Designing a minibinder for a rhodanese domain-containing protein

The target is a rhodanese domain-containing protein from a Gammaproteobacteria bacterium.

Target sequence: MSDVQNWDPTLYTLGQTHRDLLNLVVANTTDNQLQLTLEQLDSLRAIFLIDARTWTEFASDKKDAEVVSWIKLFTLCPEQYSGFDREDDSPVIALVRVLRLRGGYPTYLTAWIKQHSTNRFLPHGSLADRLSKN

Starting binder: SEEERIKHYEKLANRVVELTEFDLEDFDFQDLITMSQILTYLSKELKDKELHKKMVKSFKEIVERLYKIAKPEQMAEVEKAKKNYEIVKALNN

Predicted structure:
């Protein structure tokens, strides 16, 4: 058994094609306004559903700035588009944990997330909200 | 029912353990004190030995963080949390 993704065939793997998509969308973002094509939107909705372990593994060998840009992207998606309804399972949670565990989490980022998200399970959420995960 | 109450407590304990392991830096002094109080209460209610080991580890990390961030006027509360940690650690569940 060489690949965890083969163990759960209902999950997409994350690879270079997805990394290229994420970085293209980030590059096209102006003043925190996403400029998604319908194809890009459908693709992002699909990978948004990928589980926390897969996101953790995918981000483990990526630079901090790249992971930060993806945190921002997935913070903005639910606020600007429908179909991103994974509050307590948002990829943001896994990506933040990757950066915190390796010492790469920028001090400004929690305030930024608070400013751009209503999702109370993200780092800015109260202890009471964070304890209520389903 | 008693079974439902214990199941709920186990869920809460596991959640505190998870938040301590991955998200400890998100929490301020009062949050950490509250987490320590939750662990103190739950350790008296729960009998699962493996969960107890996880709770002791989490409590230790919380106390260590409290010492790191506490202001001088907060040290009395930190010492209470440390005493509670020693009590929980000594429980043989």
């Amino acid at each position: 058994m060489s690949d965890v993704q083969n163990w759960d065939p209902t999950l997409y793997t994350l690879g270079q094609t997805h990394r290229d998509l994420l970085n293209l969308v980030v590059a096209n973002t102006t003043d925190n306004q996403l400029q998604l094509t319908l194809e890009q939107l459908d693709s992002l909705r699909a990978i948004f559903l990928i589980d926390a372990r897969t996101w953790t593994e995918f981000a483990s060998d990526k630079k901090d700035a790249e992971v930060v840009s993806w945190i921002k992207l997935f913070t903005l998606c639910p606020e600007q588009y429908s179909g991103f309804d994974r509050e307590d399972d948002s990829p943001v949670i896994a990506l933040v944990r990757v950066l915190r565990l390796r010492g790469g989490y920028p001090t400004y980022l929690t305030a930024w997330i608070k400013q751009h998200s209503t999702n109370r399970f993200l780092p800015h959420g109260s202890l009471a909200d964070r304890l209520s995960k389903n | 029912s008693e079974e439902e109450r214990i199941k709920h407590y186990e869920k809460l304990a596991n959640r505190v353990v998870e938040l301590t392991e991955f998200d400890l830096e998100d929490f301020d002094f009062q949050d950490l004190i509250t987490m320590s109080q939750i662990l103190t209460y739950l350790s008296k209610e729960l009998k699962d030995k493996e969960l107890h080991k996880k709770m002791v580890k989490s409590f230790k990390e919380i106390v260590e963080r409290l010492y790191k961030i506490a202001k001088p006027e907060q040290m009395a509360e930190v010492e209470k949390a440390k005493k509670n940690y020693e009590i929980v650690k000594a429980l043989n569940n």

Every structure and binding outcome here is a computer prediction, not a measurement.

1. The first mutant changes R to V at position 15, L to W at position 19 and D to E at position 26. Binder R15 and L19 rest against target L131, while D26 forms salt bridges with target R100 and R130. Predicted affinity falls far below that of the starting design. No reliable bound arrangement emerges, and the blame cannot be pinned on one change.

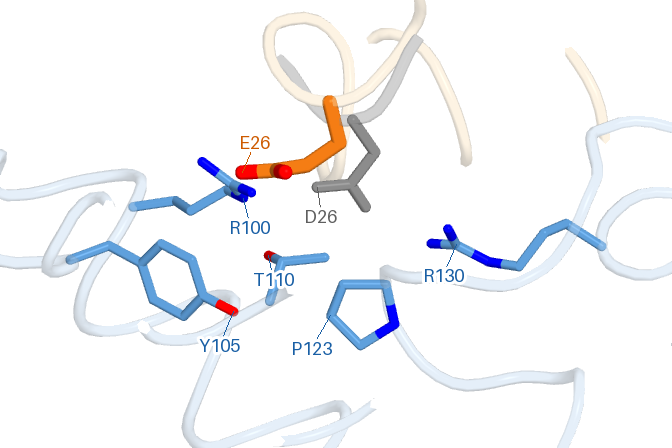
D to E at position 26, overlaid on the earlier pose near target R100, P123 and R130, with the old side chain gray, the new one orange and target residues blue. These views use one predicted model apiece and draw its polar contacts as dashes; some don't hold up in repeat predictions, and the text doesn't count them.

2. Next comes E to N at position 18, where the binder's glutamate forms a salt bridge with target R97. This binder is expected to bind far less readily, and the model cannot place it with confidence. Asparagine is shorter and neutral, so lost reach or lost charge could be responsible.

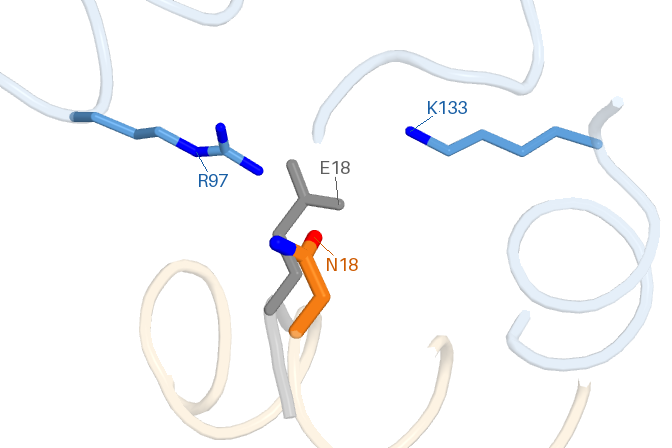
E to N at position 18, with target R97 and K133.

3. This mutant combines F to E at position 22, D to Q at position 23 and P to E at position 72. Binder F22 lies against target R97 and L101, D23 pairs with target R97 and R130, and P72 has no lasting contact. Per the model, recognition is probably badly impaired. The pose is uncertain, but losing an aromatic surface and an arginine-binding acid together is a plausible cause.

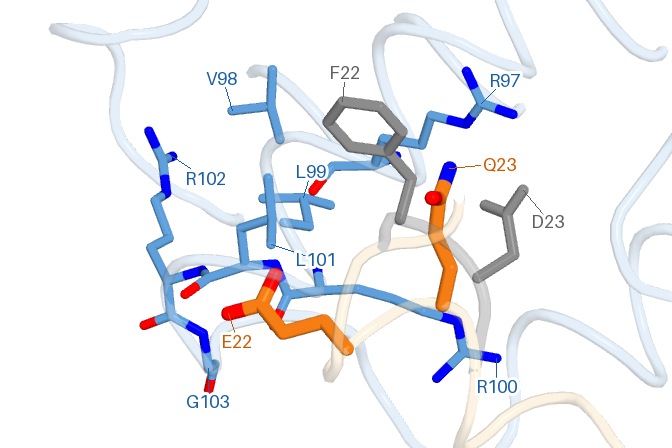
F to E at position 22 and D to Q at position 23, overlaid on the earlier pose near target R97, R100 and L101.

4. The change is E to Q at position 18, again the partner of target R97. There is reason to expect much weaker binding, and no dependable pose appears. Glutamine is about as long as glutamate, which suggests that the negative charge is what matters here.

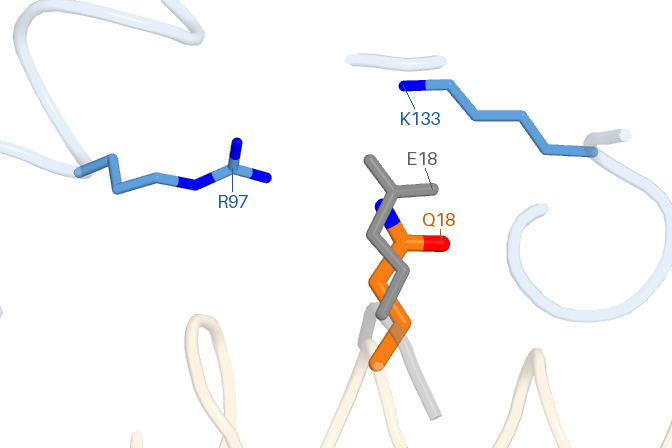
E to Q at position 18, with target R97 and K133.

5. Here we have R to P at position 15, E to S at position 18 and E to D at position 25. Binder R15 hydrogen bonds to the backbone of target R130, while E18 and E25 pair with target R97 and R100, respectively. Computed affinity drops steeply, with no settled pose. Losing E18's charge may be enough, and proline could also disrupt the first helix.

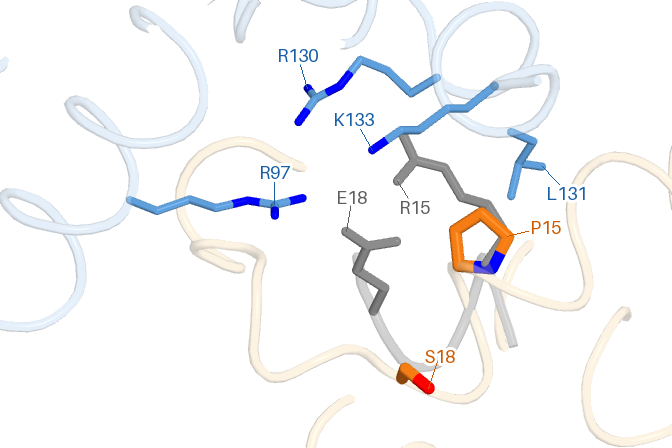
R to P at position 15 and E to S at position 18, overlaid on the earlier pose near target R97, R130 and L131.

6. This mutant carries F to Y at position 22, E to L at position 61 and K to T at position 71. Of the old residues, only F22 steadily touches the target, at R97 and L101. The binder is predicted to bind more readily and becomes the current lead. Y22 keeps an aromatic ring against the same partners, and L61 and T71 make no steady contact, so the contacts do not explain the gain.

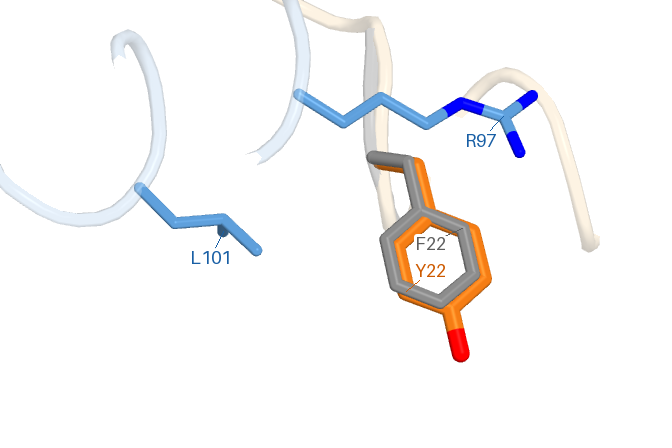
F to Y at position 22, with target R97 and L101.

7. The current lead receives R to Y at position 15, E to Y at position 18 and D to L at position 23. Binder R15 touches target L131 and K133, E18 pairs with target R97, and D23 with R97 and R130. The model suggests severely impaired recognition and offers no trustworthy pose. Stripping acids from beside those arginines probably outweighs any relief from removing R15's positive charge.

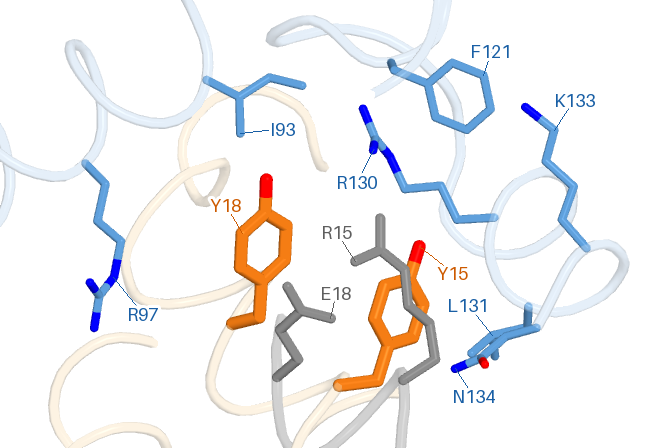
R to Y at position 15 and E to Y at position 18, with target R97, R130, L131 and K133.

8. Now comes E to K at position 10, a first-helix residue with no steady target contact. We can expect stronger binding, and this mutant becomes the current lead. K10 makes no steady contact either. The charge reversal might act within the binder, but the interface gives no explanation.

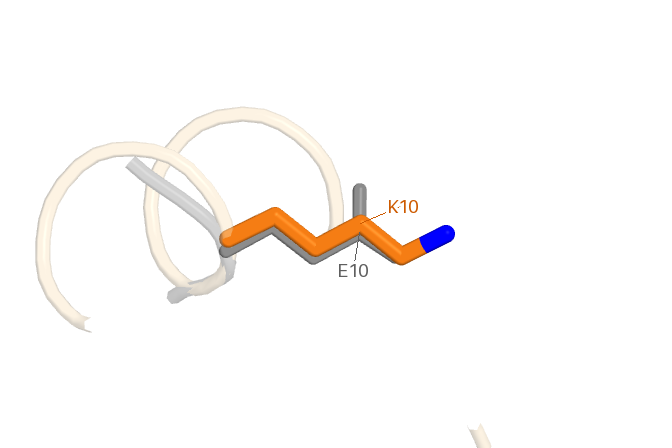
E to K at position 10, with no target residue close enough to draw.

9. The changes are Q to R at position 37, A to G at position 70 and K to Q at position 80. None of the old residues consistently touches the target. Predicted affinity stays about the same, and the current lead is unchanged. The new residues also lack steady contacts, which may be why they are tolerated.

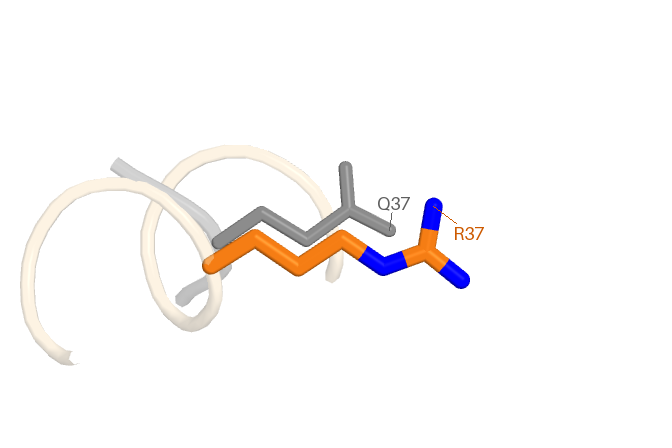
Q to R at position 37, with no target residue close enough to draw.

10. This mutant has R to F at position 15, E to I at position 18 and D to A at position 23. Binder R15 lies against target L131 and K133, while E18 and D23 flank target R97. The modelled binder binds far less readily. Its pose shifts: F15 meets target R130, L131 and N134, I18 touches R97, and A23 only grazes the target. Binder E21 takes up a salt bridge with R97, but L12 and L19 lose target L131. The new contacts apparently cannot replace the original charge pairs and leucine packing.

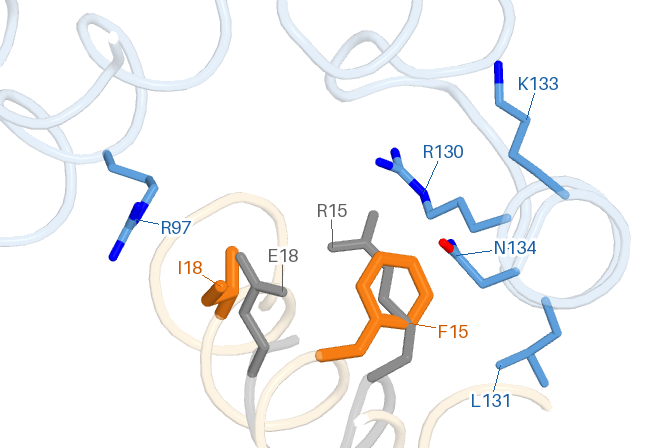
R to F at position 15 and E to I at position 18, with target R97, R130, L131 and N134.

11. Next are T to A at position 20, E to K at position 45 and S to A at position 58, all helical positions without steady target contacts. Per the model, recognition probably improves, and all three enter the current lead. The new residues make no steady contacts either. Alanine favors helices and may stabilize the fold, though no change is tested alone.

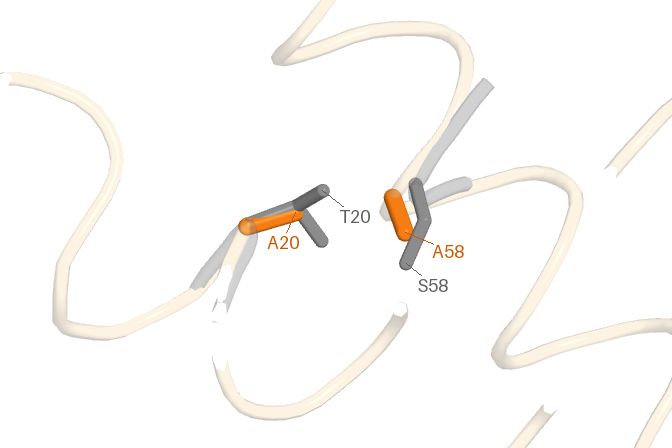
T to A at position 20 and S to A at position 58, with no target residue close enough to draw.

12. This mutant combines L to A at position 19, D to E at position 23 and E to L at position 25. Binder L19 nestles against target R130 and L131, D23 pairs with target R97 and R130, and E25 with R100. Binding is expected to be much weaker, and the pose is unresolved. Position 23 stays acidic but grows longer, while L19's bulk and E25's charge disappear, and any of these could contribute.

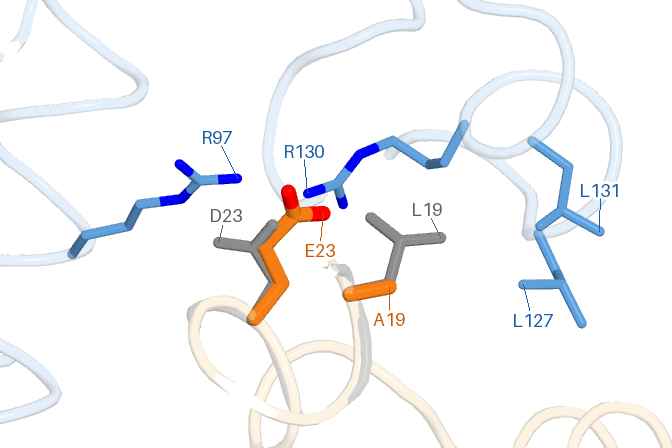
L to A at position 19 and D to E at position 23, overlaid on the earlier pose near target R97, R130 and L131.

13. Here the changes are Y to E at position 22, K to R at position 54 and I to V at position 69. Only Y22 has a steady target partner, R97. Predicted affinity is greatly diminished. E22 makes no lasting contact, despite new interactions elsewhere between binder D28 and Q30 and target R120. Both mutants with E22 fare poorly, hinting that a ring suits this spot better than an acid, though each carries other changes.

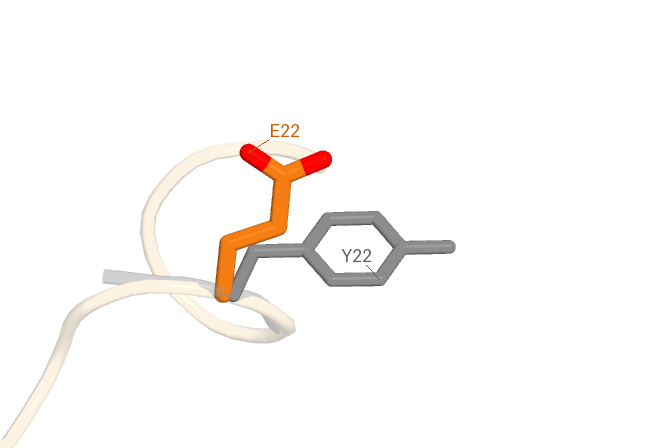
Y to E at position 22, with the old binder overlaid on the new pose and no target residue close enough to draw.

14. This mutant carries D to Y at position 23, D to E at position 26 and M to L at position 35. Binder D23 pairs with target R97 and R130, D26 with R100 and R130, and M35 touches target L127. The binder is predicted to bind much less readily. E26 keeps the salt bridges and L35 still meets L127, but Y23 only brushes R130, and binder E18 loses its bridge to R97. New contacts with target R120 do not seem to compensate, and position 23 is the likeliest cause.

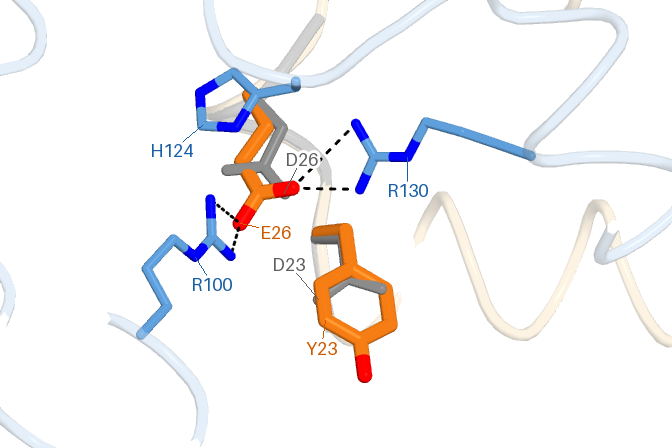
D to Y at position 23 and D to E at position 26, with the old binder overlaid on the new pose near target R100, H124 and R130.

15. Now we have D to Q at position 26, F to H at position 27 and T to V at position 34. Binder D26 pairs with target R100 and R130, and both F27 and T34 lean on target L127. In the model, recognition suffers heavily and no convincing pose forms. Neutralizing D26 and putting a more polar ring beside L127 are both plausible reasons.

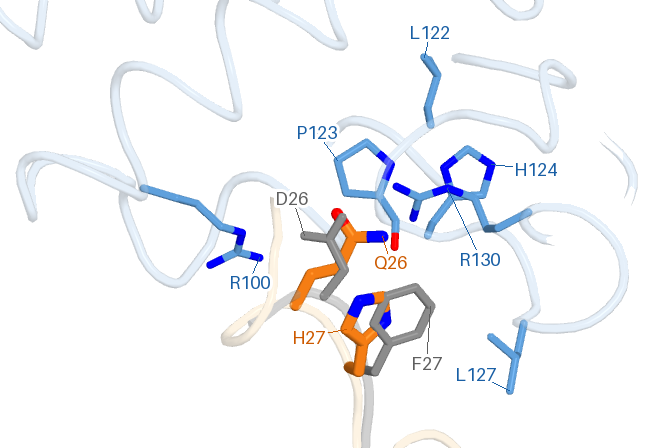
D to Q at position 26 and F to H at position 27, overlaid on the earlier pose near target R100, L127 and R130.

16. The change is D to Q at position 23, the aspartate linking target R97 and R130. There is reason to expect far weaker binding. Q23 instead touches target I93 and hydrogen bonds to the backbone of target F121, while binder E18 loses its bridge to R97. With this change isolated, D23 appears to anchor the surrounding charge network.

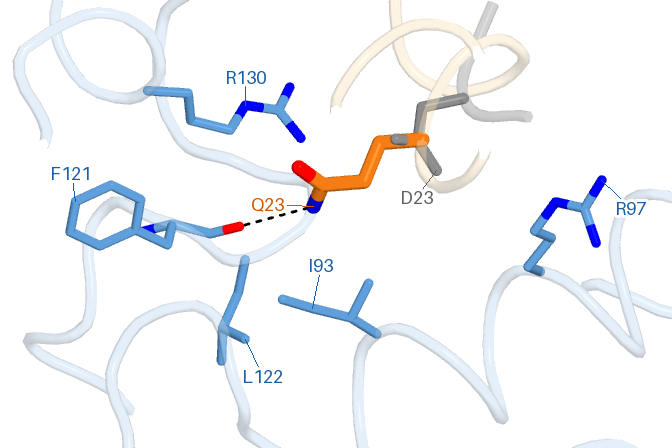
D to Q at position 23, with target I93, R97, F121 and R130.

17. This mutant combines D to S at position 23, E to M at position 25 and F to A at position 27. Binder D23 and E25 engage target R97, R100 and R130 between them, and F27 rests against target L127 and R130. Computed affinity falls sharply, with no reliable pose. Losing D23 may suffice, and the other changes remove more charge and nonpolar surface.

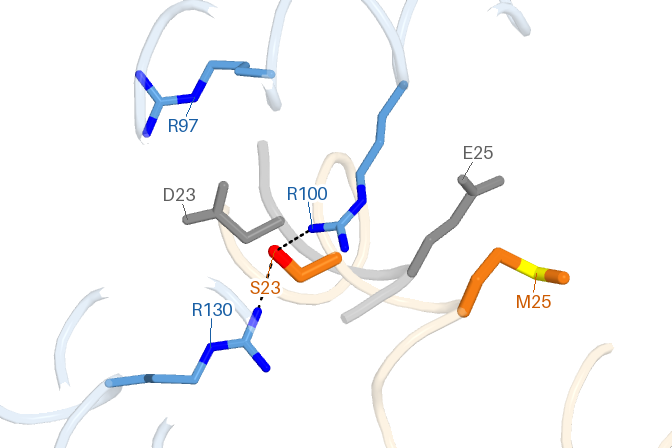
D to S at position 23 and E to M at position 25, with target R97, R100 and R130.

The best design is mutant 11, which also carries the changes from mutants 6 and 8. It has a confidently modelled interface and is predicted to bind far better than the starting design.

Final binder: SEEERIKHYKKLANRVVELAEYDLEDFDFQDLITMSQILTYLSKKLKDKELHKKMVKAFKLIVERLYKIATPEQMAEVEKAKKNYEIVKALNN

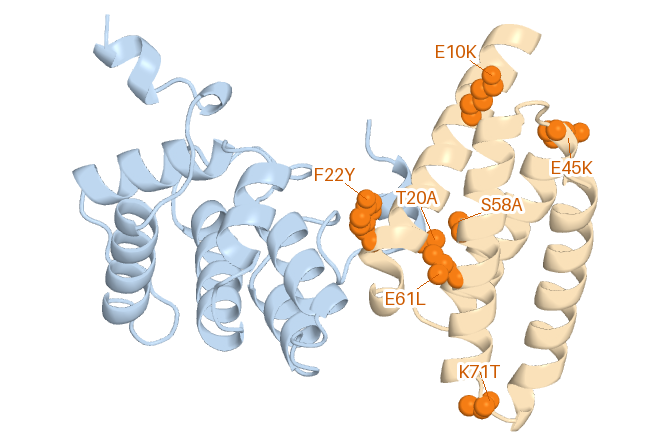
The final complex, with the target pale blue, the binder pale orange and the side chains that differ from the start as orange spheres.

For this target, the predictions favor acids on the binder's first helix facing target R97, R100 and R130. The clearest cases are E18 and D23, where a neutral amide alone is very costly. Binder E25 and D26 complete the network, though they are changed only in combination.

The predictions also favor an aromatic ring at position 22 against target R97, binder L12 and L19 against target L131, and binder F27, T34 and M35 around target L127, together with D31. Binder R15 sits near positive charges, yet it hydrogen bonds to the target backbone, and no mutant replacing it does well, although all of those also alter other contacts.

Avoid trading the acids for neutral or greasy residues, and be wary of shrinking the nonpolar contacts or putting an acid at position 22. The predicted gains come from mutants that preserve this interface chemistry and mostly alter positions outside it.